The target was the Death domain-containing protein from Amphimedon queenslandica.

Target sequence: AETSESPPSKRSRTVQPTGLLDTSNLIDVLDVLGKHGYSGVSYYKLGLRLGLHSGTLDVIEKDNKGDTNSCLRKCLTAWLEQRDSVMRRGRPTYDTLIQALRDEGENAVADGIERDINSKE

Starting minibinder sequence: QAAEAAEDAEDEAELERLFRNYFEYKGKKYPNMDERVRSMRNYLSDREYRIALRVYREWKRENQ

A model of the two together, with the target as the first chain:
Amino acid sequence: AETSESPPSKRSRTVQPTGLLDTSNLIDVLDVLGKHGYSGVSYYKLGLRLGLHSGTLDVIEKDNKGDTNSCLRKCLTAWLEQRDSVMRRGRPTYDTLIQALRDEGENAVADGIERDINSKE
Amino acid sequence: QAAEAAEDAEDEAELERLFRNYFEYKGKKYPNMDERVRSMRNYLSDREYRIALRVYREWKRENQ
């Protein structure tokens, strides 16, 4: 085995380096939102705060009219795909989501999500 | 009519990809995936949940 000048021991497991989310995390994101009581009725304002443009959100609303869960899902999908101005507002991370929720006044939801991601399952 | 059907099919295909990726990534990491899928009913529409169940059953069959 090759040994170098690395005296501190290091865990062999990979730690998620950035907390960056992508579409593979969509169901987890929906789960923590629903678990903590986020209804999705305000998905449009959430999308704007996350960096999505009104044009994108209007299409989502038209395509999924009357189905709040589908609207929320498509909004979060577009966010995780980094569409529109998402990269300017901040990378898709739980921290960005938590802050956007607090900005909407959904502090209980944000607190619950923060607790869950810190407890790791 | 035909445009709406094409949009519905595209949406279903997107949902299938998302659920398949979720199950491939997370399906072996949770000991109680049946229970987790059941809880998805709490935040998925009826249509979304039907699709999730179909994809989950296919994934389970492939991973028996």

Nothing here was measured in a lab: all structures and effects on binding are computed predictions.

## Step 1: S39A

Following S39A, the target was predicted to be bound about as well as by the starting design. With either serine or alanine at this position in its second helix, the binder could not be reliably placed on the target. The mutation was not kept.

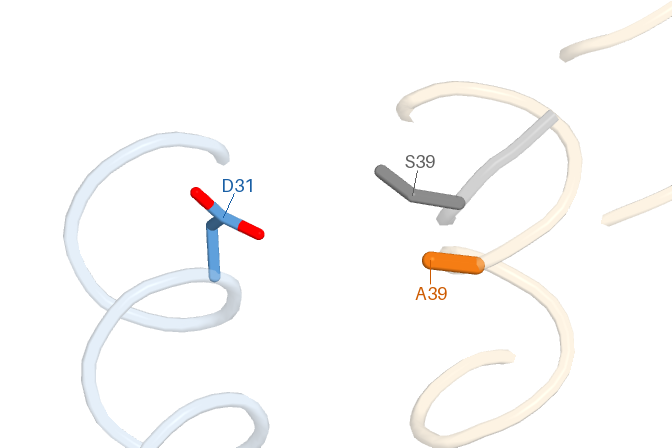
S39A and the target's Asp31, with the old side chain in gray, the new one in orange and the target residue in blue. In every panel, a dashed line is a polar contact in that particular model; only those that persist from model to model count as bonds in the text.

## Step 2: E14A and Y43L

The computed verdict on E14A and Y43L together was destabilizing for binding. They removed a charge from the binder's first helix and an aromatic ring from its second. Neither design had a dependable pose, so contacts could not explain the decline, and the starting design stayed.

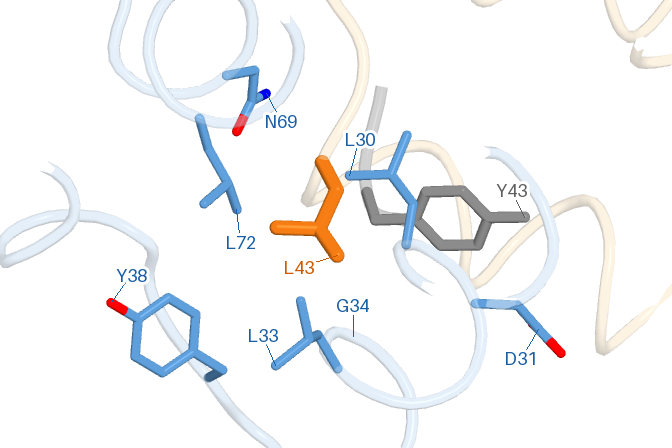
Y43L among target residues including Leu30, Asp31 and Asn69.

## Step 3: S39R

With S39R, the modelled complex seemed far more tightly bound. The binder now took up a definite position, where its Arg39 formed a salt bridge with the target's Asp31. Since alanine had made no difference here, the gain probably came from arginine's reach and positive charge rather than from losing serine. This became the best design so far.

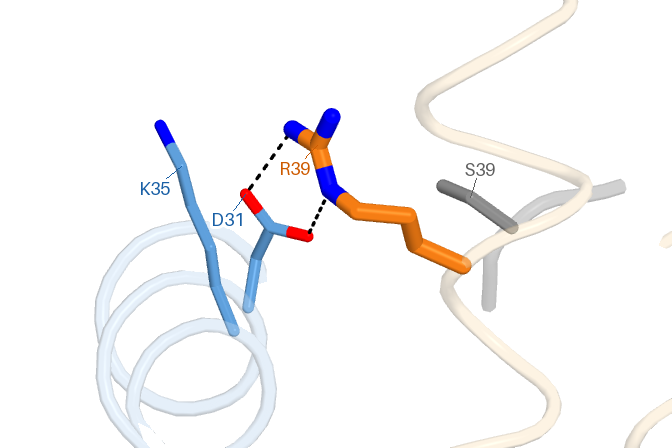
S39R with the target's Asp31 and Lys35.

## Step 4: E14F

For binding to the target, E14F was predicted to be beneficial. Glu14, in the binder's first helix, had made no lasting contact, whereas Phe14 rested against the target's Leu26 and Thr77. The ring likely helped by covering nonpolar surface poorly suited to a charged side chain. The mutation was carried forward, although the binder's Glu7 now sat near another negative charge, the target's Asp63.

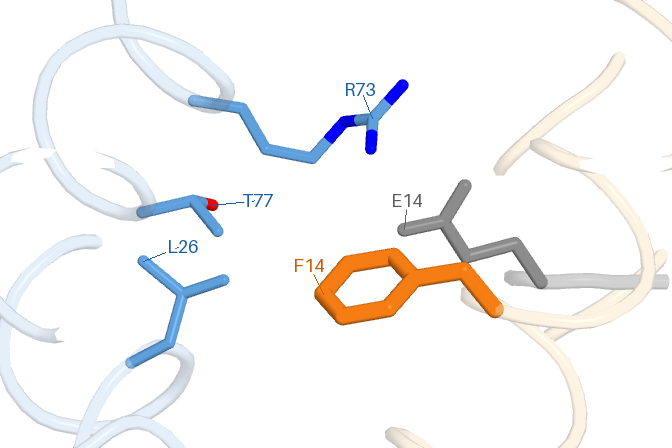
E14F with the target's Leu26, Arg73 and Thr77.

## Step 5: S45N

Carrying S45N, the binder was about level with the best design so far in predicted binding. Ser45, in the loop after its second helix, had grazed the target's Asp67 and Asn69; asparagine grazed Asp67 and Ser70. Elsewhere, the binder lost its Phe14 packing and the backbone hydrogen bond from its Leu44 to the target's Asn69, so the contacts did not readily explain the tie. Serine stayed.

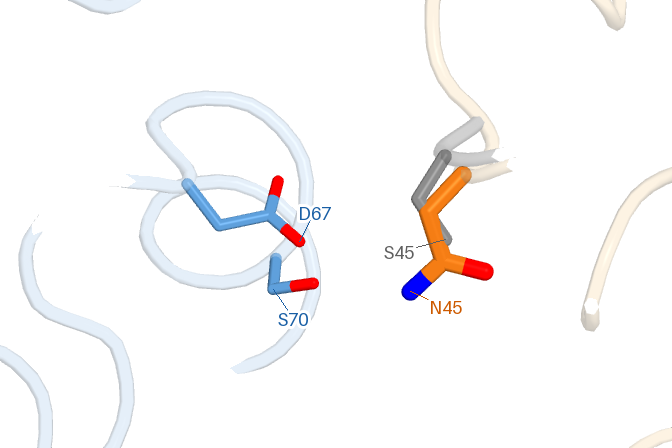
S45N with the target's Asp67 and Ser70.

## Step 6: S45Y

After S45Y, the target was expected to be bound far more weakly than by the best design so far. Serine's light touch on the target's Asp67 and Asn69 gave way to an uncertain pose. As asparagine had been tolerated, tyrosine may simply have been too bulky for this loop position. It was dropped.

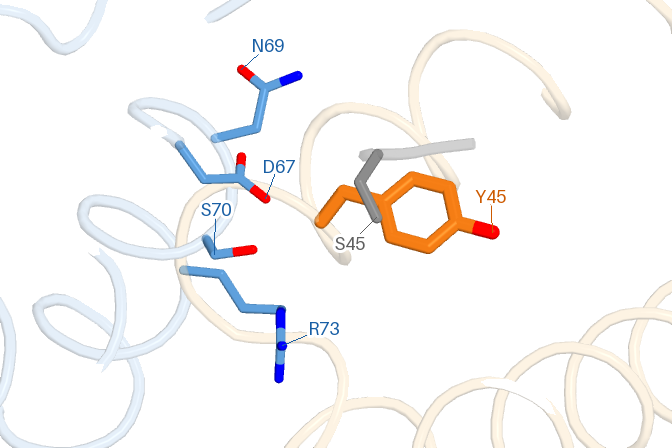
S45Y laid onto the earlier design's pose, with the target's Asp67, Asn69, Ser70 and Arg73.

## Step 7: L18R

The prediction for L18R came back as strongly destabilizing for binding. Leu18, in the binder's first helix, had nestled against the target's Leu26 and Ile27, and with arginine no clear binding arrangement emerged. Pressing a charge against these hydrophobic side chains was probably costly. Leucine was retained.

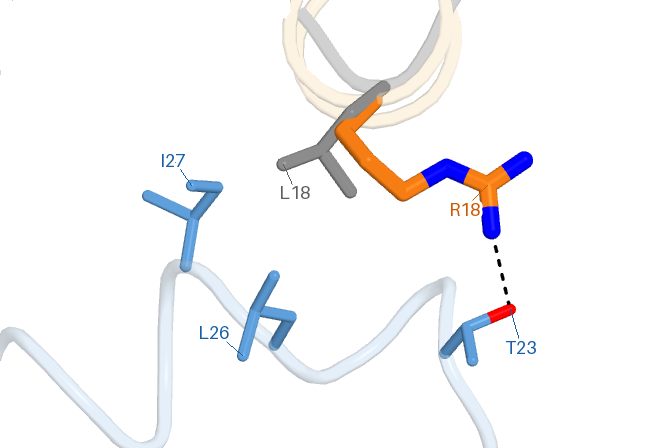
L18R with the target's Thr23, Leu26 and Ile27.

## Step 8: D11N

With D11N, the computed complex seemed more loosely bound. Asp11, in the binder's first helix, had formed a salt bridge with the target's Arg73, while asparagine hydrogen-bonded to neighbouring Lys74 instead. The binder's Phe14 also came away from the target's Leu26 and Thr77. Its Arg47 was no longer close to the like-charged Arg73, but that apparently did not compensate. Because asparagine resembles aspartate in shape, the negative charge was likely what mattered, and Asp11 stayed.

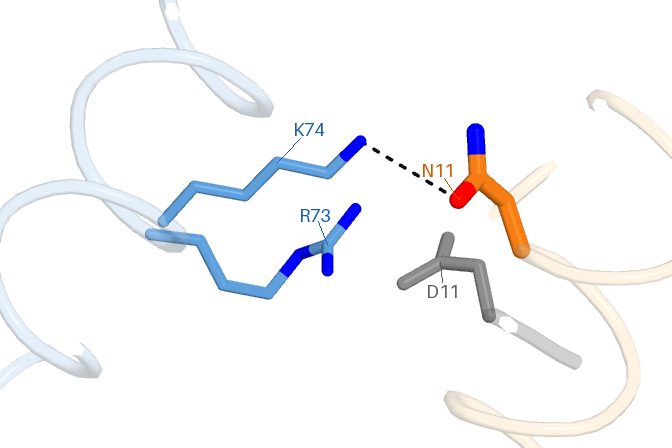
D11N with the target's Arg73 and Lys74.

## Step 9: L44K

For predicted binding, L44K was highly detrimental. The binder's loop residue Leu44 had made a backbone hydrogen bond to the target's Asn69, and the lysine variant had no trustworthy pose. Lysine offers the same backbone atoms, so that bond alone did not explain the result; perhaps leucine's nonpolar side chain helped seat the loop. The mutation was discarded.

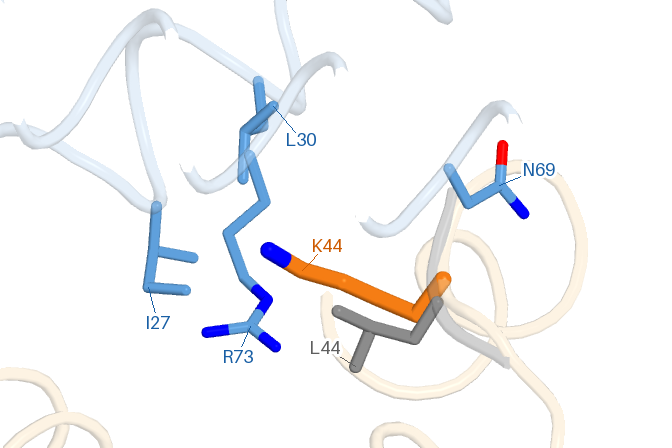
L44K laid onto the earlier design's pose, with the target's Ile27, Leu30, Asn69 and Arg73.

## Step 10: Y43G

Carrying Y43G, the binder was severely impaired in modelled binding relative to the best design so far. Its Tyr43 had lain against the target's Leu30 and Asp31, and with glycine its placement became unclear. Glycine removed that packing surface and may also have loosened the second helix. Tyrosine remained.

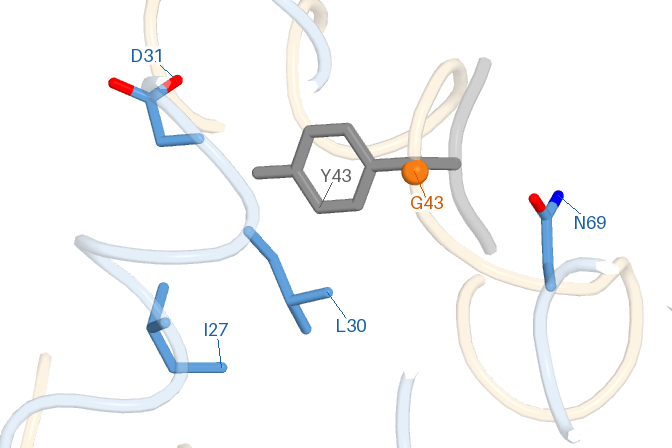
Y43G with the target's Ile27, Leu30, Asp31 and Asn69.

## Step 11: L15Y

Following L15Y, the target was predicted to be bound far less well. Leu15, in the binder's first helix, had leaned on the target's Arg73, whose side chain has a nonpolar stretch below its charged tip. The tyrosine variant found no settled position, possibly because its larger, rigid ring fitted poorly there. It was not kept.

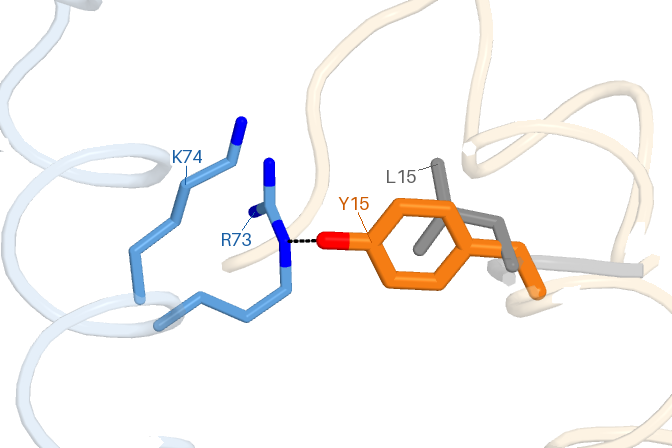
L15Y with the target's Arg73 and Lys74.

## Step 12: E7A and E48D

The computed verdict on E7A with E48D was stabilizing for binding. In the binder's first helix, Ala7 made no lasting contact but removed the negative charge near the target's Asp63. In the third helix, Asp48 preserved Glu48's salt bridge to the target's Arg73, while giving up packing against that residue and a hydrogen bond to the target's Ser70.

Less repulsion was a plausible explanation, but neither mutation was tried alone, so neither could take the credit. Both went into the new best design so far.

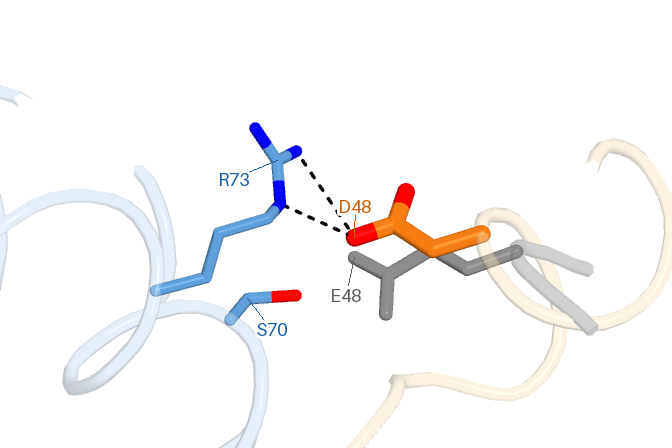
E48D with the target's Ser70 and Arg73.

## Step 13: L15D and R41V

With L15D and R41V, the modelled complex seemed much more loosely bound. The binder's Asp15 traded leucine's packing against the target's Arg73 for a salt bridge, and Val41, in the second helix, lost arginine's faint contact with the target's Asn69. The binder's Phe14 also slipped off the target's Leu26. The new salt bridge apparently could not offset these losses, though either mutation might have been responsible. Both were dropped.

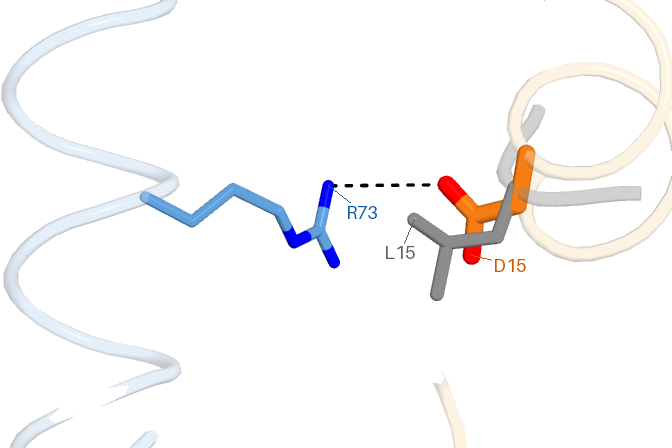
L15D with the target's Arg73.

## Step 14: L18F

For binding to the target, L18F was predicted to be very harmful. Like leucine before it, phenylalanine sat against the target's Ser24, Leu26 and Ile27. The binder even gained a salt bridge from its Asp11 to the target's Lys74 and a hydrogen bond from its Tyr22 to the target's Asp28. These contacts did not explain the drop, though the ring may have fitted less comfortably. Leu18 stayed.

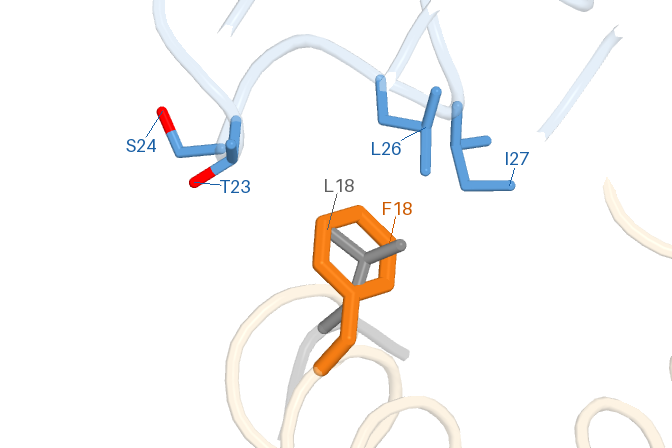
L18F with the target's Thr23, Ser24, Leu26 and Ile27.

## Step 15: Q1N

Carrying Q1N, the binder was essentially unchanged in expected binding. Neither glutamine nor asparagine at its N-terminus engaged the target consistently, so this conservative swap probably had little to disturb. It was not carried forward.

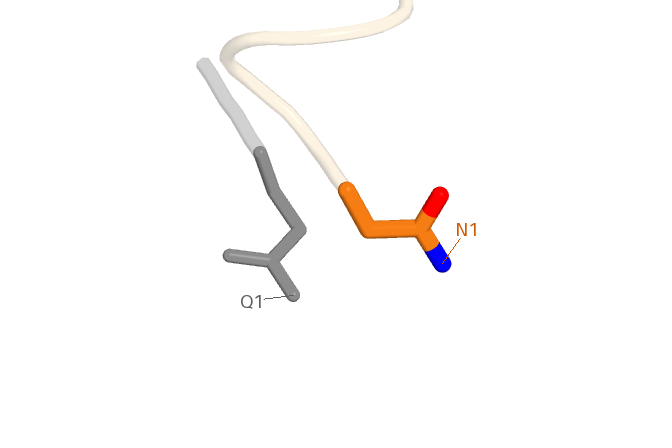
Q1N, with no target residue near enough to be drawn.

## Step 16: L15F

After L15F, the target was predicted to be bound far more weakly than by the best design so far. The binder's Phe15 kept leucine's contact with the target's Arg73 and also reached Leu26, but its neighbour Phe14 lost hold of the target's Thr23 and Leu26. Together with the tyrosine result, this suggested that an aromatic ring here crowded the interface. The mutation was discarded.

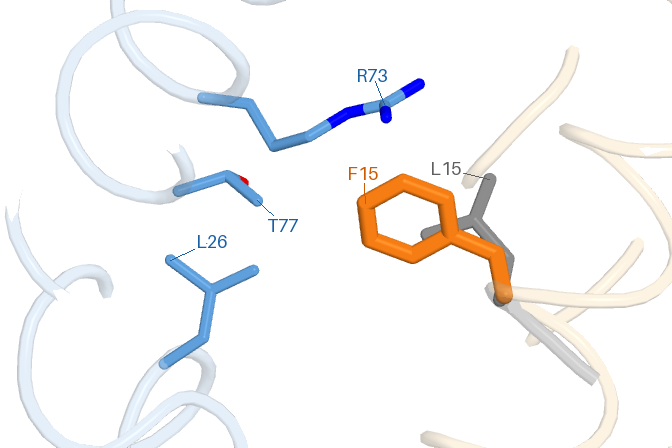
L15F with the target's Leu26, Arg73 and Thr77.

## What this target wants from a binder

The best design overall came from step 12 and carried E7A, E14F, S39R and E48D. It was predicted to bind far better than the starting design, with a confidently modelled interface.

Final sequence: QAAEAAADAEDEAFLERLFRNYFEYKGKKYPNMDERVRRMRNYLSDRDYRIALRVYREWKRENQ

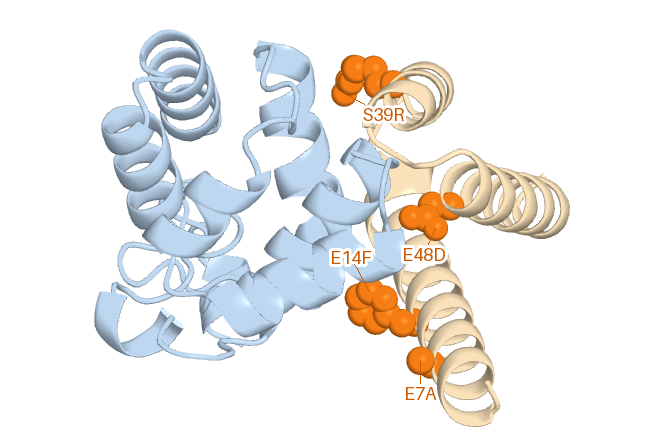
The whole final complex, with the target in pale blue, the binder in pale orange and the side chains that differ from the start as orange spheres.

The predictions favored a hydrophobic face over the target's Leu26 and Ile27. On the binder, that meant phenylalanine at position 14 and leucine at 18, supported by Phe19 and Tyr22, which were never varied. They also favored the binder's Leu15 against the target's Arg73, and its Tyr43 against the target's Leu30 and Asp31.

Around that packing, they favored complementary charges, most clearly the binder's Arg39 facing the target's Asp31 and its Asp11 facing the target's Arg73. In the final model, the binder's Lys26, Arg36 and Asp48 added salt bridges to the target's Asp28, Asp31 and Arg73, respectively. The binder's Asn42 and Leu44 made backbone hydrogen bonds to the target's Asn69.

On the binder, the predictions argued against aromatic rings at positions 15, 18 and 45, positive charges at 18 and 44, removing the side chain at 43, and neutralizing Asp11. Extra contacts did not guarantee better predicted binding: phenylalanine helped at position 14, where the old side chain had no steady partner, but hurt where leucine already sat against the target.